Substitutions in a nanobody against NreC

The target is the oxygen regulatory protein NreC from Bacillota, possibly a single domain of it: MLFDPGVTVKIVKAFNSINNEKQDKVEKDNDKLELLTAREKEVAKLIATGKSNKEICNLLFLTEGTVKNYVTRILEKLELNSRTELAVFISKGDI

The starting nanobody, numbered sequentially along its chain, is: DVQLQASGGGSVQAGGSLRLSCVASQNISSFFGVGWYRQVPGSQRERVALIMDDRTSYAGSVEGRFTISRDNAKNSIYLQMNNLKPEDSAVYYCRAVTDPFYWGQGTQVTVSS

Here is the predicted structure of the unmutated complex.
């Protein structure tokens, strides 16, 4: 039993449009992520997993002031306004 | 508190140039970075340019046309805008990357076709 070729083409076009939008967003987000240093990526990943500043201090051997400075730098580079936005941003991306 | 005063905006024909200046109330060498943002009414502020970690970054829409620079001795941040387009019309704000931060008054740039 064969599918209608016209329906198949519409499904493929819709799928490709959705994938292209996702690819464009990923490319823009990846451009921002390249501004992060390796240490900043480590801090960002820990924030996305729900670690507190104190936990990050213990894991990375940093002071709370240094962790706050990293958060400030990360938020600026990624154009985000809050720790919550950062956690969401990292959870949706692949870093 | 950090205070920033942006100036140098104005009206210009498409293809023209403007140079924005921003004077900071604190020594800008102590900031993590410096940048320029712009906002059109009804939209979110958009980052235009950033200097951080001795690297520069530009929005794709302005790359090759805009140049960010800073002069630590004058506590000043600059944005040279060349080959201006009508879509560059916005209020421009400078930004110190520090905690806490302050959004002062911006400077209006209007580009007519």
């Amino acid at each position: 039993m064969l599918f209608d070729p016209g329906v198949t083409v519409k499904i493929v076009k819709a799928f490709n449009s959705i994938n292209n939008e996702k690819q464009d967003k990923v490319e823009k987000d990846n451009d921002k992520l390249e501004l992060l240093t390796a240490r900043e990526k480590e801090v960002a990943k820990l924030i996305a997993t729900g670690k507190s500043n104190k936990e990050i201090c213990n894991l990375l051997f940093l002071t709370e002031g240094t962790v706050k400075n990293y958060v400030t730098r990360i938020l600026e580079k990624l154009e985000l306004n809050s720790r919550t936005e950062l956690a969401v941003f990292i959870s949706k991306g692949d870093i | 508190d950090v205070q920033l005063q942006a100036s140098g905006g104005g009206s210009v024909q498409a293809g023209g140039s403007l140079r924005l200046s921003c004077v900071a109330s604190q020594n800008i060498s102590s900031f993590f970075g410096v940048g320029w943002y712009r906002q059109v009414p009804g939209s979110q502020r958009e980052r235009v340019a950033l200097i951080m970690d001795d690297r520069t970054s530009y929005a794709g829409s302005v790359e090759g046309r805009f140049t960010i620079s800073r002069d630590n001795a004058k506590n000043s941040i600059y944005l040279q805008m060349n080959n201006l387009k009508p879509e560059d019309s916005a209020v421009y704000y400078c930004r110190a990357v520090t905690d806490p931060f302050y959004w002062g008054q911006g400077t209006q740039v209007t580009v007519s076709s």

All the structures and changes in binding described here are predicted by computation, and none has been measured.

The first step is R95G, in the binder's CDR3. R95 lies against target E76 and forms a salt bridge with it. This substitution is predicted to hurt binding badly, so the starting design stays as the parent sequence. The variant cannot be placed on the target with any confidence. Glycine removes both the positive charge and the long side chain that meets E76, and either loss could be responsible.

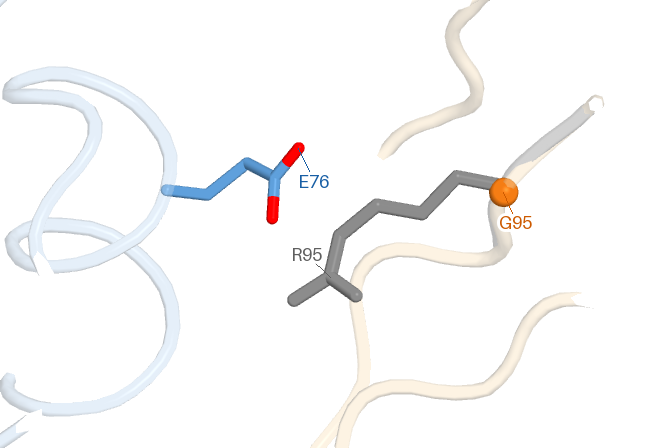
R95G overlaid on the parent pose beside target E76, with the old side chain in gray, the new one in orange and the target residue in blue. These views use one predicted model apiece and draw its polar contacts as dashes; the discussion ignores those that don't recur across predictions.

Next comes R55E+R95S. Binder R55, in CDR2, only grazes target E34, while R95 has its salt bridge to E76. Of the two, the parent sequence and this variant, the better predicted binder is the parent by far, and it is kept. No reliable bound structure emerges. The substitutions cannot be separated here, but serine, like glycine, is too short and too neutral to replace the arginine at 95, which may be explanation enough.

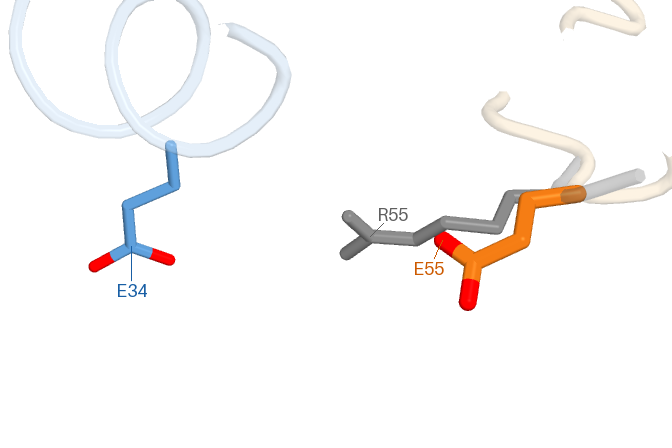
R55E overlaid on the parent pose, near target E34.

D53Y changes a CDR2 aspartate that forms salt bridges with target R73 and K77 while sitting near the like charge of target E40. Carrying D53Y, the nanobody is expected to bind far worse than the parent sequence, which stands. Its position on the target becomes uncertain. Tyrosine would relieve the repulsion from E40, but it also puts a large neutral ring beside two basic residues, and that is probably the greater cost.

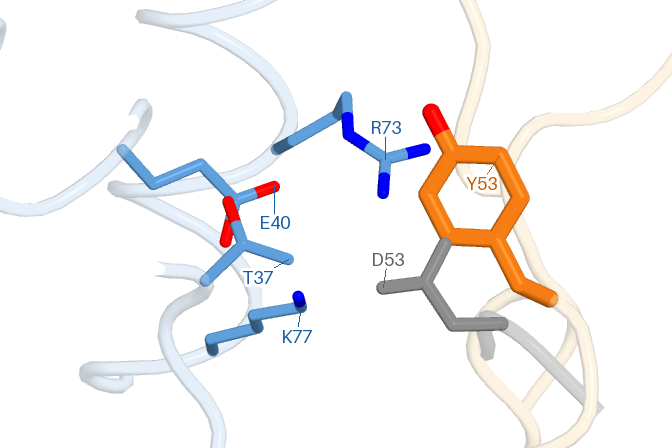
D53Y overlaid on the parent pose, among target T37, E40, R73 and K77.

Now take F32Y+R95S. Binder F32, in CDR1, rests on N69, T72 and R73 along a target helix, and R95 pairs with E76 further along it. The combination hurts predicted binding severely and is dropped. There is no trustworthy complex in which to examine the new hydroxyl. Since this variant again lacks R95, it tells us little about tyrosine at 32.

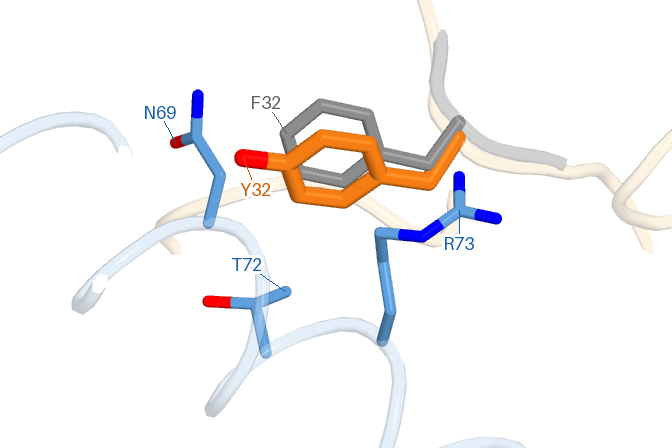
F32Y overlaid on the parent pose, against target N69, T72 and R73.

F32I+R55L replaces the same CDR1 ring on target N69, T72 and R73, together with the CDR2 arginine that brushes target E34. Between the parent sequence and this variant, the prediction strongly favors the variant, which becomes the new parent sequence. I32 keeps the ring's partners, and L55 settles against target L35 and K77. Elsewhere, the binder's framework R47 gains a salt bridge to E76, its L50 meets E76 and its F101 meets T72. Binder D53 is no longer close to E40 and gives up its bridge to K77, while R95 keeps its bridge to E76 but loses the close packing. Leucine plausibly suits L35 and the aliphatic stem of K77, and the smaller isoleucine may let the helix seat differently, but the credit belongs to the pair.

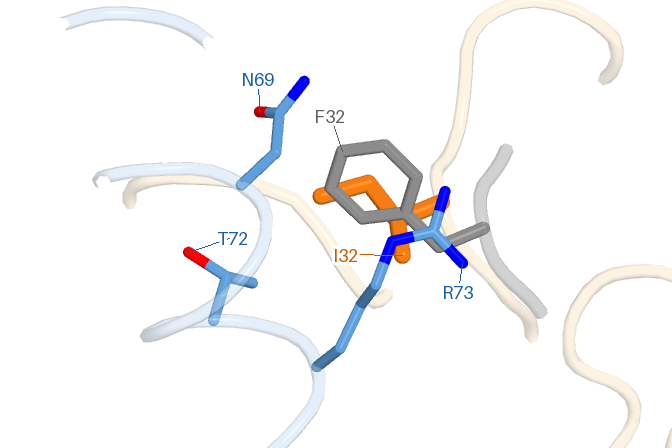
F32I against target N69, T72 and R73.

L55D puts an acid in place of the binder leucine now lying on target L35 and K77. With it, the nanobody is modelled to bind worse than the parent sequence, so leucine stays. D55 makes no lasting contact with the target, although binder F101 picks up target L75. One might expect an aspartate to pair with K77, but this spot seems to reward nonpolar contact more than a complementary charge.

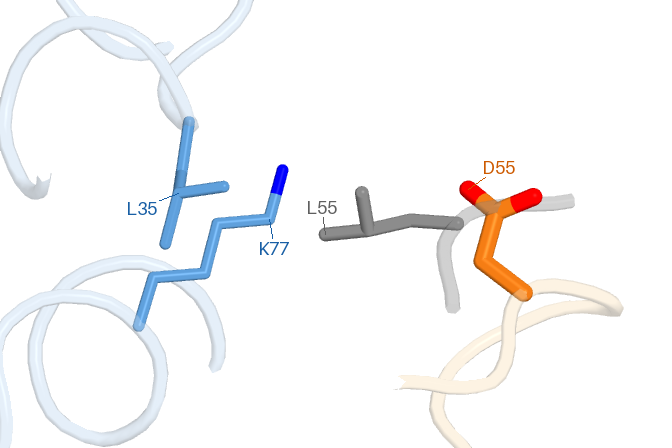
L55D beside target L35 and K77.

D53Y is then tried on the new parent sequence, where the aspartate's salt bridge goes only to target R73. The substitution does heavy damage to predicted binding and is not kept. Once again no dependable pose is found. The same result in two backgrounds suggests that the difficulty is local, whether it comes from the bulk of the ring or the missing carboxylate.

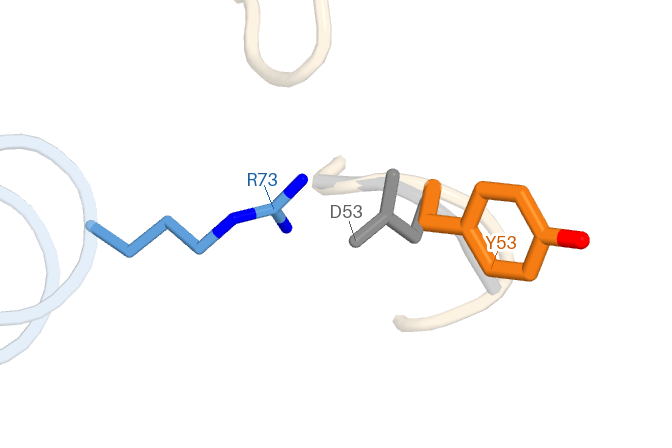
D53Y overlaid on the parent pose, beside target R73.

F101Y adds a hydroxyl to the CDR3 ring that lies on target T72 and E76. Of the two sequences, the parent is by far the better predicted binder and remains in place. The variant has no convincing bound arrangement, so contacts cannot tell us why so small a change costs so much. Perhaps the tip of the ring has no spare room, or the hydroxyl would be buried without a hydrogen-bond partner.

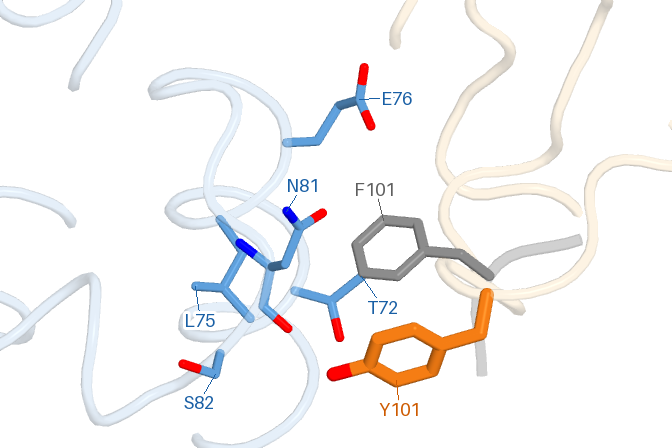
F101Y overlaid on the parent pose, with target T72, L75, E76, N81 and S82.

S57W swaps a small CDR2 serine, which hardly reaches target L35, for the largest aromatic side chain. Carrying S57W, the nanobody is predicted to bind better than the parent sequence, and it takes over as parent. The tryptophan lies against L35, while binder R95 regains its packing with E76 and binder F101 extends to target L75. The likely gain is that the indole covers a hydrophobic side chain that serine is too short to shield.

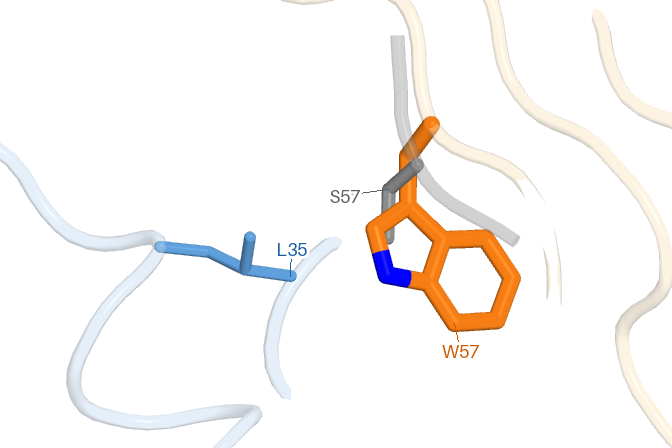
S57W beside target L35.

Consider W57M, which exchanges that indole on target L35 for a flexible thioether chain. It hurts computed binding, and tryptophan is retained. Methionine still touches L35, but the binder shifts on the target. Reaching the leucine is apparently only part of the job, and a broad, rigid ring may hold the orientation better than a thin, mobile chain.

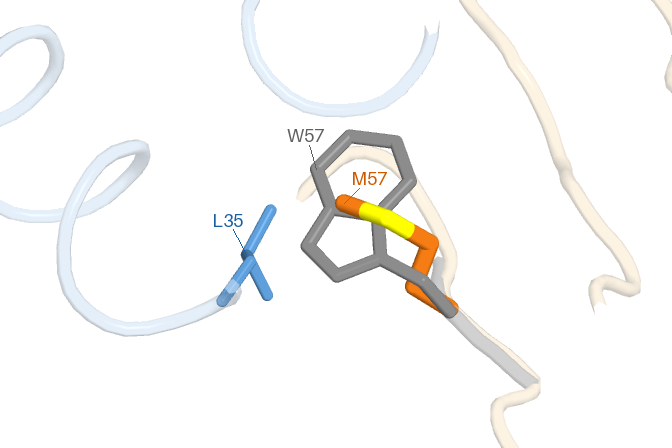
W57M beside target L35.

I32L moves the branch point of the CDR1 side chain resting on target N69, T72 and R73. Between the parent sequence and this variant, neither is clearly the better predicted binder, so I32 stays. Leucine meets the same residues, though binder D53 comes near target E40 again and binder F101 loses L75. This patch of helix seems to accept either shape of medium aliphatic side chain.

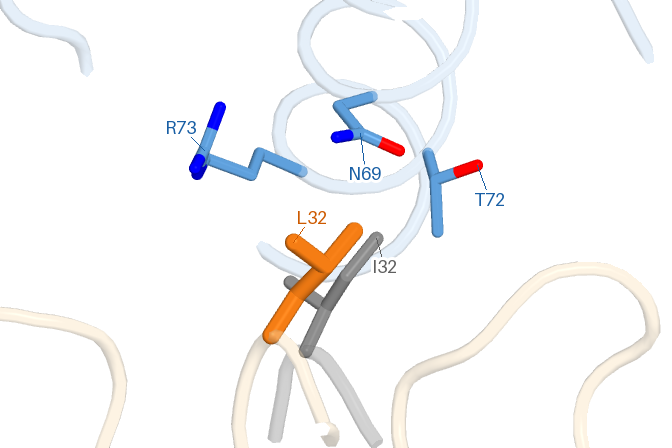
I32L against target N69, T72 and R73.

F101D replaces the CDR3 ring, which now spans target T72, L75 and E76, with a short acid. With this substitution, the nanobody is expected to bind far worse than the parent sequence, and the variant is discarded. No bound pose can be assigned with confidence. Aspartate offers little nonpolar surface to L75 and would bring a negative charge near E76, both of which probably count against it.

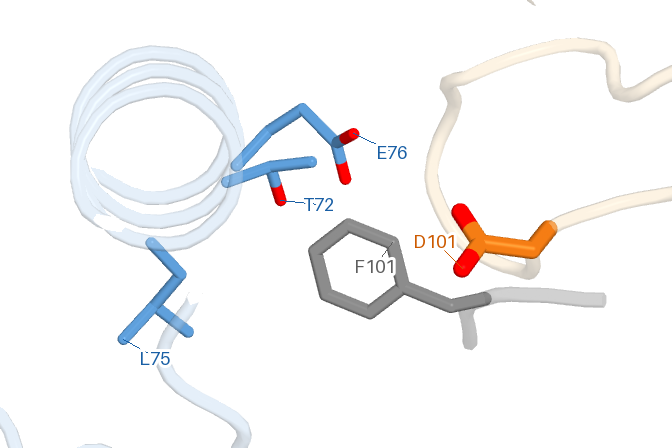
F101D with target T72, L75 and E76.

Let's turn to D53N, which converts the binder carboxylate paired with target R73 into an amide of nearly the same size. It is predicted to hurt binding greatly, and the parent sequence is unchanged. The variant's placement is unreliable, as it is with tyrosine here. Bulk cannot explain this result, so the negative charge, or the way a carboxylate accepts hydrogen bonds, is probably what matters at 53.

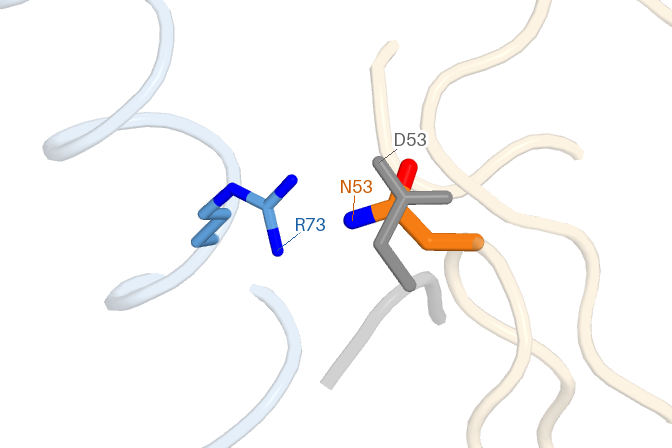
D53N overlaid on the parent pose, beside target R73.

T98A trims a CDR3 threonine that makes only glancing contact with target T72. Of the two, the parent sequence is the better computed binder, and T98 is kept. Alanine grazes T72 in much the same way, so the contacts do not explain the difference. The threonine might help shape the loop that presents the binder's R95, V97 and F101, but that is conjecture.

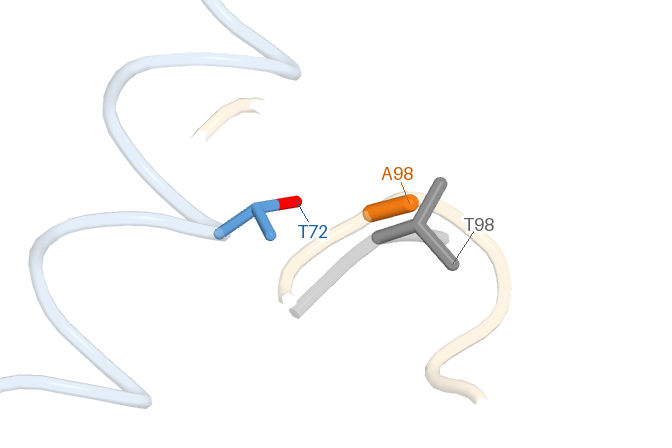
T98A near target T72.

L55Y+R95M alters the binder leucine that lies on target L35 and the arginine that packs and pairs with target E76. Carrying both, the nanobody is predicted to bind far worse than the parent sequence, and neither goes forward. The complex is too uncertain to read for contacts. Methionine retains much of arginine's length without its charge, which fits a need for the salt bridge, although the tyrosine could also be at fault.

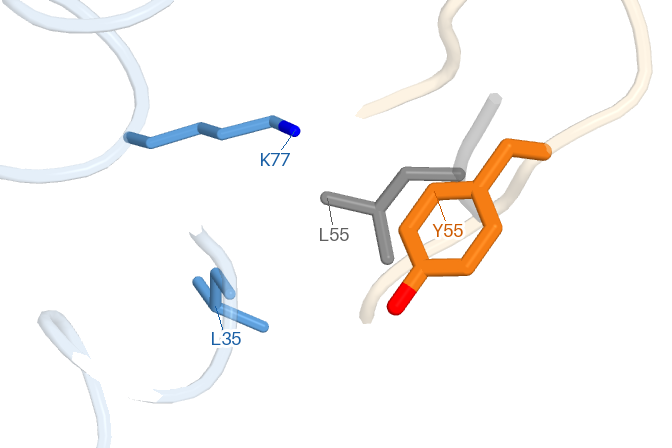
L55Y overlaid on the parent pose, beside target L35 and K77.

Now for D54G, in CDR2. In the parent sequence, D54 forms salt bridges with target R73 and K77 and sits close to the negative charge of target E40. The substitution hurts predicted binding and is set aside. Glycine holds no steady contact with the target, and binder R95 loses its packing against E76. The missing salt bridges may contribute, as may the extra freedom that glycine gives the loop.

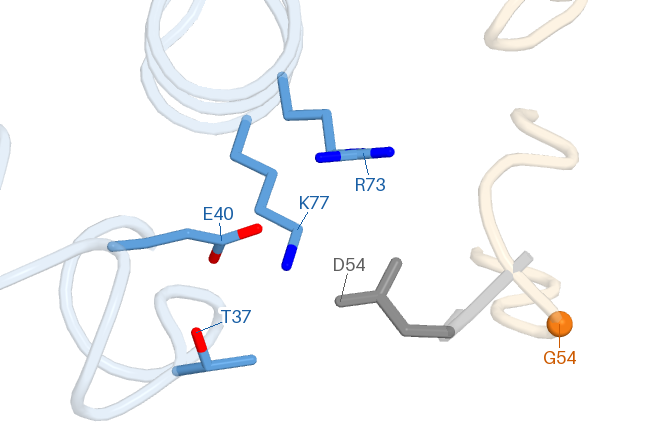
D54G among target T37, E40, R73 and K77.

I32F+F101H restores the original ring in place of the isoleucine on target N69, T72 and R73, and puts histidine in place of the phenylalanine on T72, L75 and E76. Between the parent sequence and the variant, the parent is much the better predicted binder and is retained. F32 meets the same residues as I32, whereas H101 has no persistent contact. A smaller, more polar ring probably suits 101 poorly, but the reversion at 32 may share the blame.

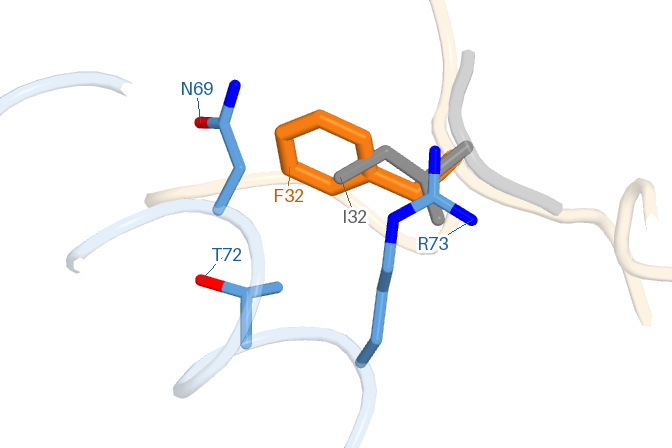
I32F against target N69, T72 and R73, with the parent binder overlaid on the variant's pose.

D54P puts proline in place of the CDR2 aspartate that bridges to target R73 and K77 near E40. Carrying D54P, the nanobody is predicted to bind better than the parent sequence, and the substitution is kept. Proline only brushes R73. Binder D53 trades its salt bridge with R73 for a backbone hydrogen bond to it, and binder R95 loses its packing on E76 while remaining paired with it. Glycine and proline both remove the salt bridges at 54 and the repulsion from E40, yet their outcomes are opposite. That points to backbone conformation, with proline probably holding CDR2 in a useful shape.

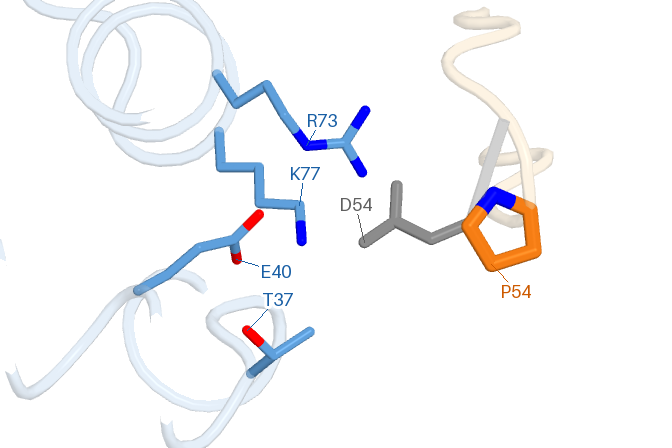
D54P among target T37, E40, R73 and K77.

The best design overall is therefore F32I+D54P+R55L+S57W, which has a confidently modelled interface and is predicted to bind far better than the starting nanobody. Its sequence is: DVQLQASGGGSVQAGGSLRLSCVASQNISSFIGVGWYRQVPGSQRERVALIMDPLTWYAGSVEGRFTISRDNAKNSIYLQMNNLKPEDSAVYYCRAVTDPFYWGQGTQVTVSS

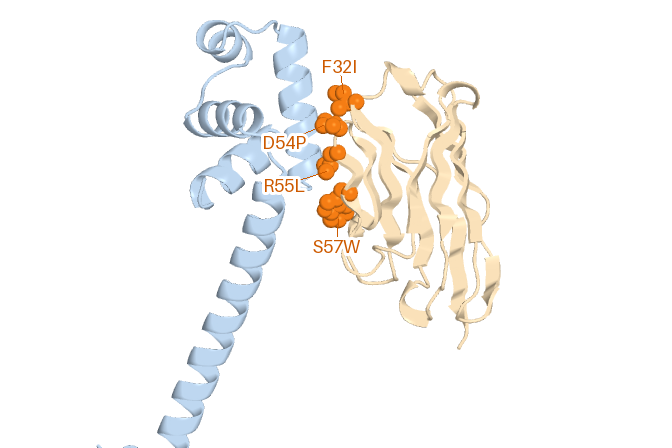
The whole final complex, with the target in pale blue, the binder in pale orange and the side chains that differ from the start as orange spheres.

The predictions favor a binder that grips the NreC helix from N69 to K77, with target E76 at the center. Binder R47 and R95 form salt bridges with that glutamate, Y37 hydrogen-bonds to it, and L50, M52, V97 and F101 pack around it. R47 also pairs with target E79 and hydrogen-bonds to the backbone of E76 and K77. Of these binder positions only 95 and 101 are varied, and the predictions favor leaving both alone, with arginine at 95 and phenylalanine at 101, over target T72, L75 and E76.

Around that center, they favor isoleucine or leucine at binder position 32, tryptophan at 57 to cover target L35, and threonine over alanine at 98. Leucine is preferred to aspartate at 55, although it is not among the main contacts of the final complex. Position 53 wants aspartate, even though its salt bridge gives way to a backbone hydrogen bond in the end, and 54 does best with a rigid proline. The changes to avoid are removing the arginine at 95 or the carboxylate at 53, adding polarity at 101, and putting flexible residues into CDR2, such as glycine at 54 or methionine at 57.